Researcher: A helix phenylalanine, with acidic residues nearby, stands out at this site on our target, a VOC domain-containing protein. The binder is an antibody Fv.

The target sequence: MVVHTILYVADQKKSRDFYGALLGLDPVLDVPGMTEFKLSESHTLGLMPEAGIKRLLGDKIADPTKTNGIARAELYLHVENPDTMFAEALQLGARELSPVLERNWGDRAGYVLDFDGHVLAFSS

The starting design: VH: QVQLVQSGAEVKKPGASVKVSCKASGYLFGYRRYNWMRQAPGQGLEWMGWILRVMQAITYADKFQGRVTFTLDTSISTAYMELSRLRSDDTAVYYCARKDVTINTPYKVYWGQGTLVTVSS VL: DVVMTQSPLSLPVTLGQPASISCRSSQSLELSPGINLLHWYLQKPGQSPQLLIYLSSKRASGVPDRFSGSGSGTDFTLKISRVEAEDVGVYYCMQTLHDPYTFGQGTKLEIK

Structure prediction before any mutation:
């Protein structure tokens, strides 16, 4: 199965720069309306302007620009270096939600919030 | 592997400017923070600032604000540092360094070989 | 500016013996609980600096396990369990939490 995870973002260029720097990837697609990063052979991360998805889906979707960044999704990223990725995300402008700590499910994980209310967890 | 190759040594008179180049091999040129440091003869390291093109972010240390300019030329994968109104106390080896901190790579900092700039009257 | 103070500034060591270098900062270097933006570099004679330790305690790739870093907040230590000839050079601590980034004065390690 091939999966695309599409994040709705207010500023496509700002989010592209954030995710490109954090992931260490060039986009495989970067056009007005969509930026895509290939995370693996079967998984692509996409960034779509909020206005684009509202225009596509019309009245049946609530306007993403009016959500005030309430989190509905998270990327839980299993990484070798959660401390360094957490620190780098903060230095790239993400907001700290929870420090990198031992968690009761056995992982060591820290949590940040991106510019649009998407949660990123860095775990080992 | 990433290599940073800097331009050669320069001798300048006080009041002149110098532009040091730092050519990066490898990939992801625009997604990396390029730091500039200097080291006066027999002295320690001094940070001058950094540039990251993709965030359109540049930071200059206050000491150099107004005299230093960082630029990037992505077409040739080269970072530049230009220091103007040179003084004799600007005599130093100038270094570029690139921090590679990403989800897919080990934490690494690559340093150029250094560029000696001598300012003499 | 954050002042980084290293001790000692000169460190003569006999081969095979341990060495310890202290770095103290004028402000906390803690970004988040357990994460300190304090790094250690070695500049060997005639070379560019090379990263040894990042985030106070993590060894950089290719760095031997005889090097270890510890500390938090304002007090940090680099230890070498058994000094080898290749360890000769000047050791710097560097902070990257506060603008401007600053280095310690350097500790010159020599074999006596």

Modeller: That is target Phe86, with each chain numbered sequentially rather than by antibody convention. All structures and binding effects here come from evaluating computer-modelled interfaces, not from measurement. Each mutant is compared with the reference, the best design so far.

Researcher: Should I prioritize heavy-chain L52Y with V101I?

Modeller: No particular reason; predicted binding is about unchanged. Ile101 rests on target Thr84 and Glu88 as valine does, and Tyr52 only brushes a surface that leucine misses.

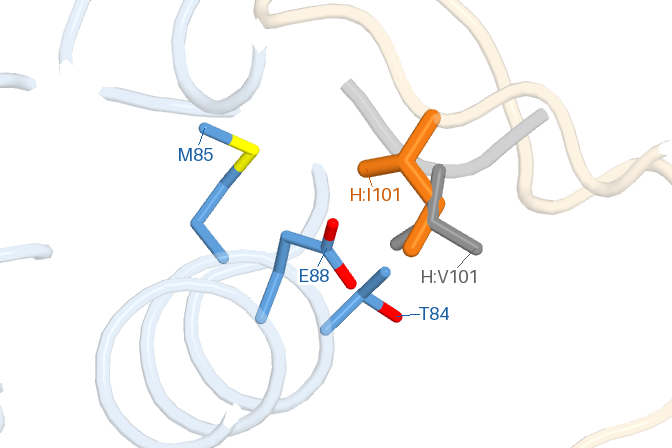
Heavy-chain V101I near target Thr84 and Glu88, with the old side chain gray, the new orange and target residues blue. These views use one predicted model apiece and draw its polar contacts as dashes; a bond that most other predictions lack is treated as absent in the text.

Researcher: Tell me plainly whether heavy-chain Y31H with T102N helps or harms.

Modeller: Neither, really, in the prediction. His31 keeps tyrosine's contacts with target Gly20 and Ala21 and hydrogen-bonds to Asp26, while Asn102 reaches target Leu23 as well as Gly24. These additions bring no evident benefit.

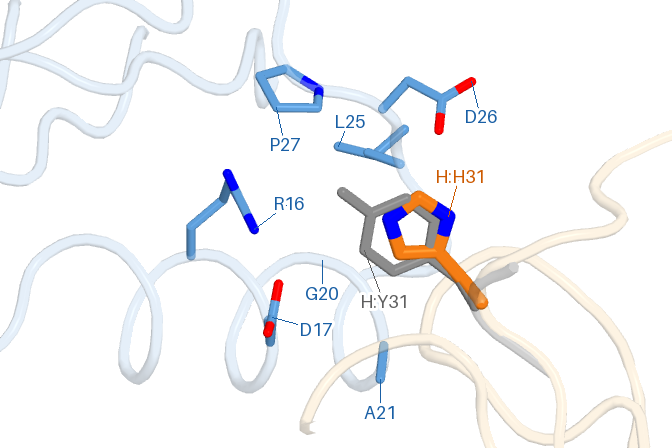
Heavy-chain Y31H near target Gly20, Ala21 and Asp26.

Researcher: Does heavy-chain Q56D with light-chain K58Y show enhanced affinity over the reference?

Modeller: Yes, predicted affinity is enhanced, and this becomes the reference. Gln56 only grazes target Lys13, whereas negatively charged Asp56 forms a salt bridge with it. Tyr58 trades lysine's salt bridge to target Asp83 for a hydrogen bond and also lies against Asn81. Either swap could supply the gain.

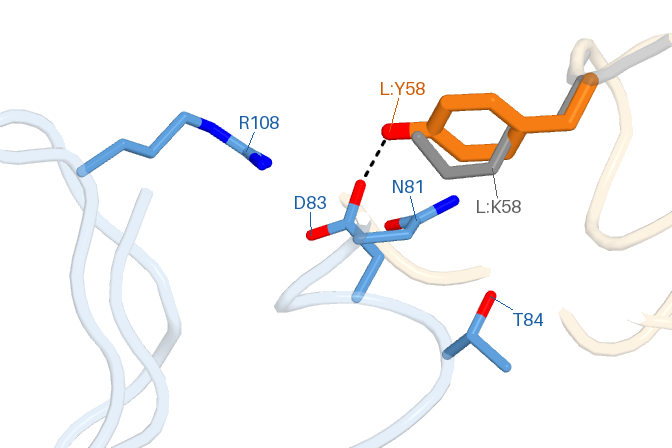
Light-chain K58Y near target Asn81 and Asp83.

Researcher: Predict the consequence of heavy-chain Y31W with light-chain L55H for target engagement.

Modeller: Probably weaker engagement. Trp31 spreads beyond tyrosine's footprint onto target Arg16, Asp17 and Pro27, but His55 loses leucine's close fit against target Asp83 and Thr84. Broader coverage in one place may not repay looser packing in another.

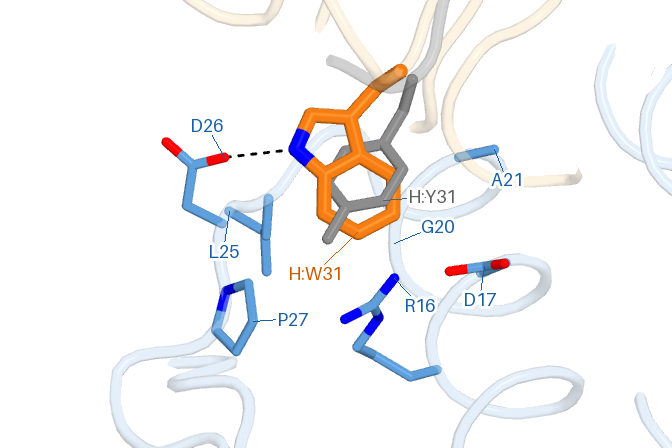
Heavy-chain Y31W near target Arg16, Asp17 and Pro27.

Researcher: Should I prioritize light-chain S32V with L55T?

Modeller: No, predicted binding falls sharply. Val32 still touches target Phe86 but lacks the hydroxyl through which serine bonds to target Glu96, and neighbouring light-chain Pro33 leaves target Pro99. Thr55 also gives up most of leucine's packing, so the blame may be shared.

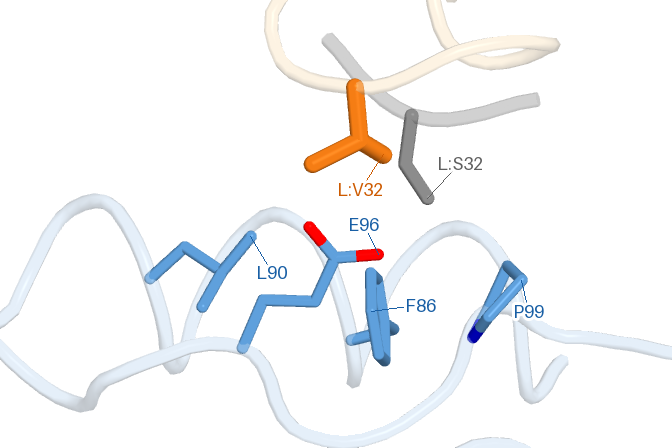
Light-chain S32V near target Phe86, Glu96 and Pro99.

Researcher: Do heavy-chain L52V and V54I with light-chain S32Y help or harm?

Modeller: They harm predicted binding greatly. No reliable bound arrangement emerges, so the new contacts are unknown. Tyrosine may be too large for serine's place beside target Phe86 and Glu96, though the other swaps could contribute.

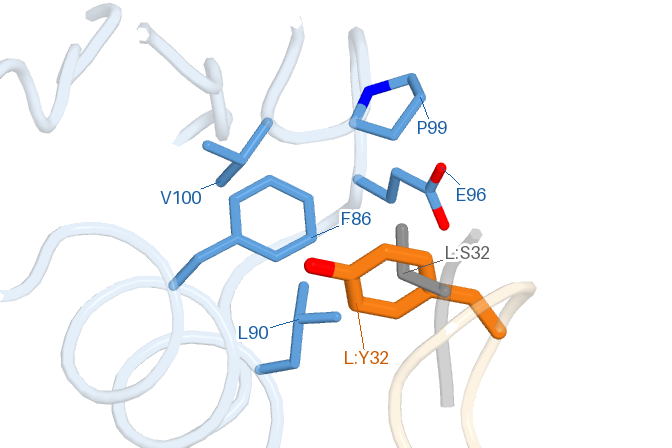
Light-chain S32Y near target Phe86 and Glu96.

Researcher: Does light-chain S32R with Y58G enhance affinity?

Modeller: No, expected affinity is much diminished, and the antibody cannot be placed with confidence. Glycine removes the ring that meets target Asn81 and Asp83. Arginine might seem a natural partner for target Glu96, but may need more room than serine leaves.

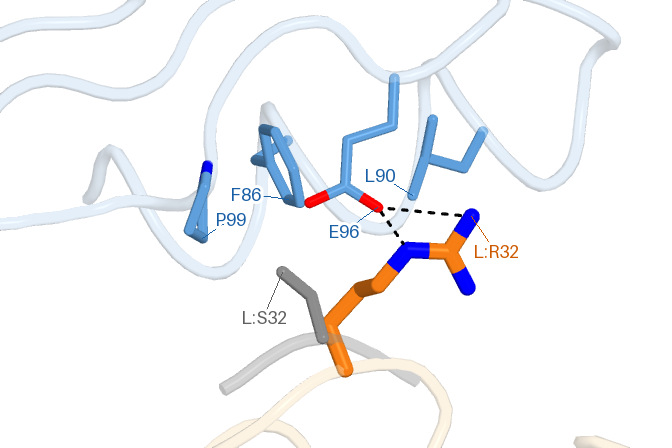
Light-chain S32R near target Phe86 and Glu96.

Researcher: What would heavy-chain R33F with K99Y do to engagement?

Modeller: Probably weaken it. Lys99 makes a salt bridge with target Glu88 and a hydrogen bond to Gln91, while Tyr99 finds no lasting contact. Phe33 replaces arginine's bond to the target Gln91 backbone with packing on Gln91 and Leu92. The lost charge pair is a plausible cause.

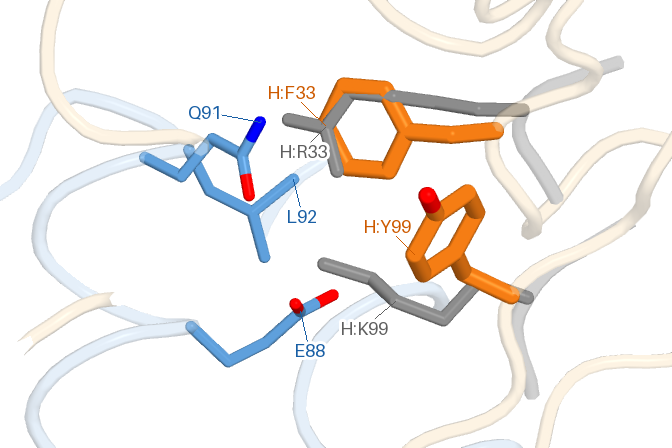
Heavy-chain R33F and K99Y near target Glu88, Gln91 and Leu92.

Researcher: Is light-chain S32T with L37G one to prioritize?

Modeller: No, modelled binding drops steeply. Thr32 retains serine's contacts with target Phe86 and Glu96, hydrogen bond included, yet light-chain Pro33 loses target Pro99. Gly37 gives up only faint contacts with target Ala87 and Gln91. An extra methyl or a looser loop might matter, but the contacts don't fully explain such a drop.

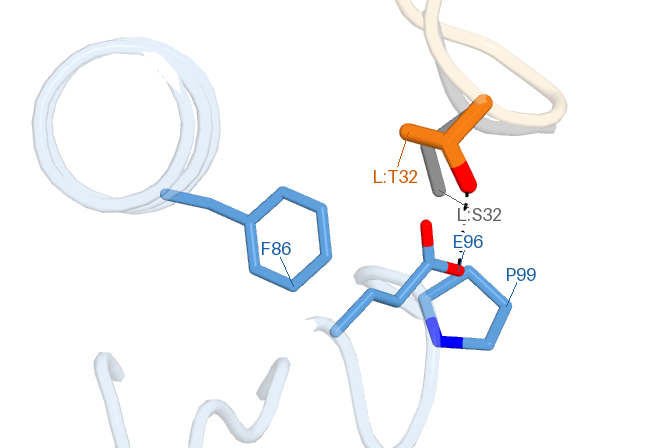
Light-chain S32T near target Phe86, Glu96 and Pro99.

Researcher: Plainly, does heavy-chain V101R with light-chain L31W and L37M help or harm?

Modeller: It is predicted to harm severely, leaving no trustworthy pose. In the reference, Val101 sits against target Thr84 and Glu88, and Leu31 against target Ala87 and Leu90. Larger replacements may crowd that helix.

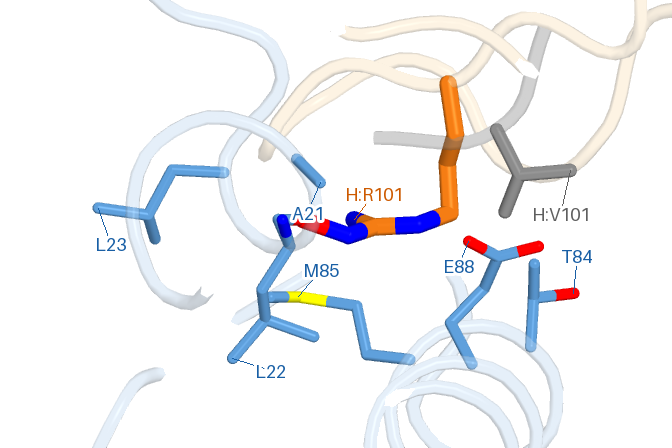
Heavy-chain V101R near target Thr84 and Glu88.

Researcher: Do heavy-chain R33Y and T102G with light-chain Y58H enhance affinity?

Modeller: No, computed affinity is comparable. Tyr33 loses arginine's bond to target Gln91, while His58 hydrogen-bonds to target Asn81 as well as Asp83. Gly102 touches more lightly than threonine, and heavy-chain Ile103 gains a backbone bond to target Leu23 but sheds other packing. Gains and losses may cancel.

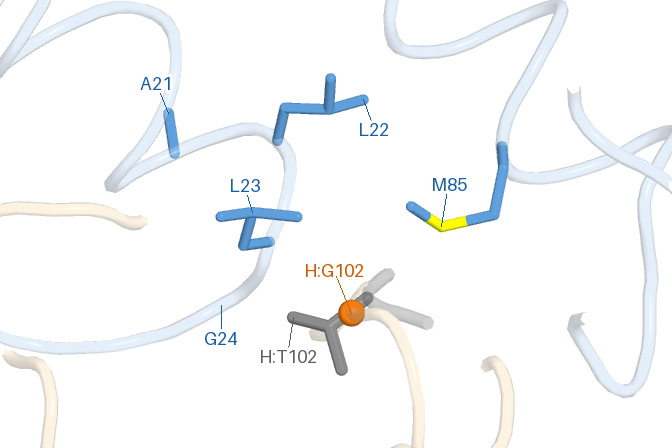
Heavy-chain T102G near target Leu23 and Gly24.

Researcher: Predict the consequence of heavy-chain V54A with light-chain S56A.

Modeller: Probably stronger engagement, so both swaps join the reference. Ala54 meets target Asp17 just as valine does, and light-chain position 56 has no consistent target contact before or after. The contacts leave this gain unexplained.

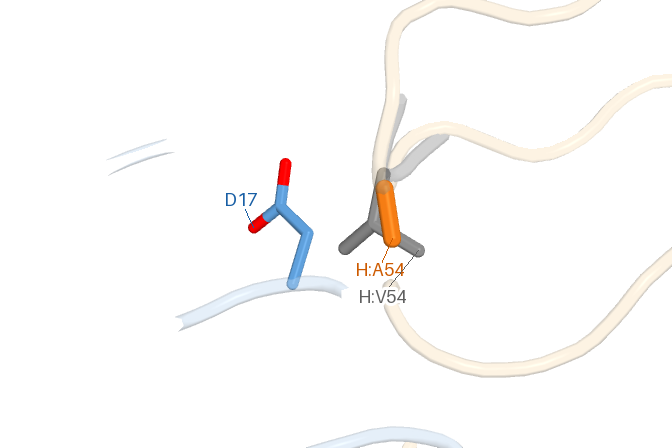
Heavy-chain V54A near target Asp17.

Researcher: Should I prioritize heavy-chain M55F with light-chain L55H?

Modeller: No particular reason; expected binding is about the same. Phenylalanine, like methionine, covers target Asp17, Phe18 and Phe115, suggesting that either hydrophobic side chain suits this patch. Histidine keeps leucine's contact with target Thr84 but loses Asp83.

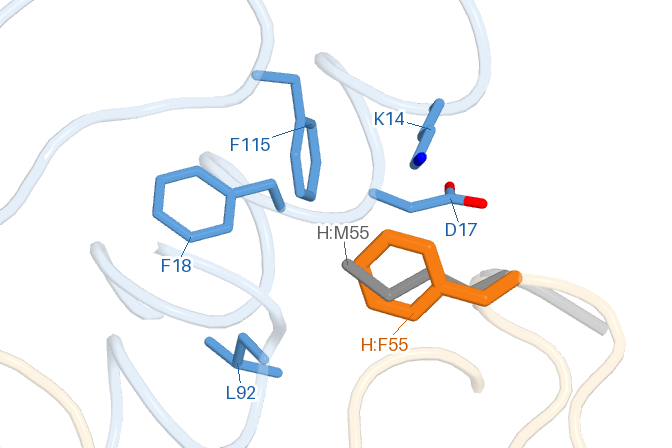
Heavy-chain M55F near target Asp17, Phe18 and Phe115.

Researcher: Does light-chain S32W with Y58W help or harm?

Modeller: It harms predicted binding badly, and no dependable complex emerges. Tryptophan may not fit where serine meets target Phe86 and Glu96, and replacing Tyr58 may also disturb its bond to target Asp83.

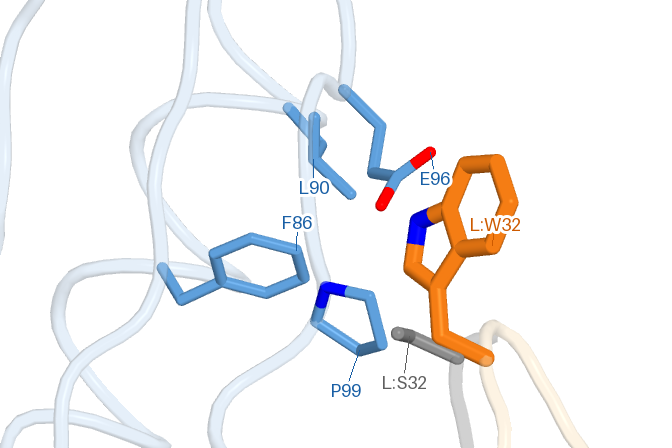
Light-chain S32W near target Phe86 and Glu96.

Researcher: Does the mutant with heavy-chain L28G, R33P and T102G show enhanced affinity?

Modeller: Yes, predicted affinity is enhanced, making it the reference. The swapped positions themselves lose contact: both glycines give up packing on target Gly24, and Pro33 drops arginine's bond to target Gln91. However, heavy-chain Tyr31 gains a hydrogen bond to target Arg16, heavy-chain Arg32 shifts its bond from target Ala21 to Gly24, and heavy-chain Ile103 pairs backbones with target Leu23. The loops may settle better, though no single swap can take the credit.

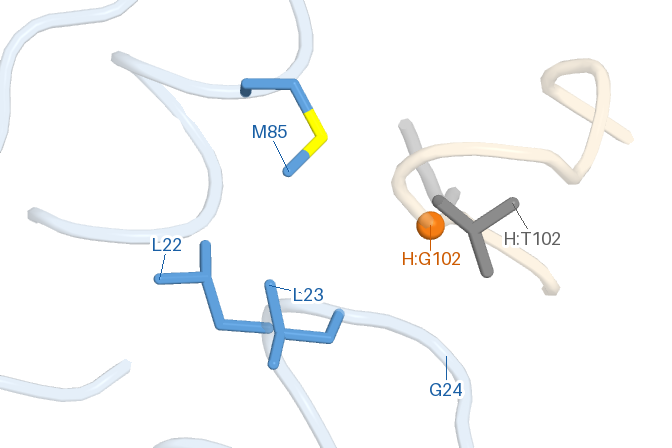
Heavy-chain T102G near target Leu22, Leu23, Gly24 and Met85.

Researcher: Which design is best overall?

Modeller: This reference, predicted to bind far better than the start. It carries heavy-chain L28G, R33P, V54A, Q56D and T102G, plus light-chain S56A and K58Y.

Its sequence: VH: QVQLVQSGAEVKKPGASVKVSCKASGYGFGYRPYNWMRQAPGQGLEWMGWILRAMDAITYADKFQGRVTFTLDTSISTAYMELSRLRSDDTAVYYCARKDVGINTPYKVYWGQGTLVTVSS VL: DVVMTQSPLSLPVTLGQPASISCRSSQSLELSPGINLLHWYLQKPGQSPQLLIYLASYRASGVPDRFSGSGSGTDFTLKISRVEAEDVGVYYCMQTLHDPYTFGQGTKLEIK

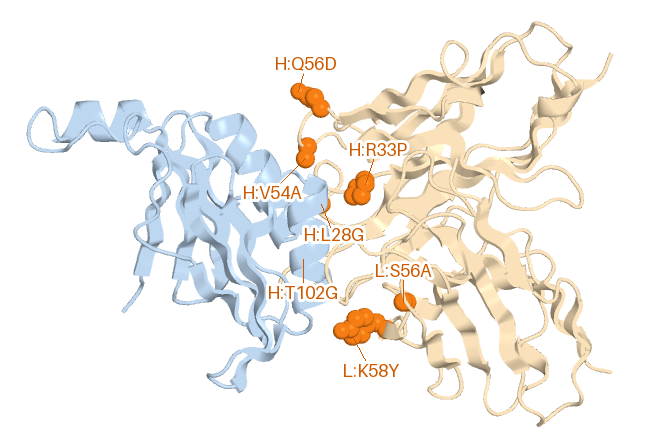
The final complex, with the target pale blue, the binder pale orange and side chains that differ from the start as orange spheres.

Researcher: What does this target want from a binder?

Modeller: The predictions favor complementary charges, with heavy-chain Asp56 facing target Lys13 and heavy-chain Lys99 facing target Glu88. Along the target helix from Asp83 to Gln91, they favor aliphatic side chains at heavy-chain 101 and light-chain 31, 37 and 55, plus a hydrogen-bonding ring at light-chain 58. Heavy-chain 55 suits a hydrophobic residue against target Phe18 and Phe115. Small residues at heavy-chain 28, 54 and 102 and proline at 33 are favored within their combinations.

Above all, they favor keeping light-chain Ser32, small and polar, beside target Phe86 and Glu96. Every mutant enlarging it, even to threonine, has far weaker predicted binding, although each carries other swaps too. They argue against bulk there, against removing the charge pair at target Glu88, and against assuming that more contacts make a better binder.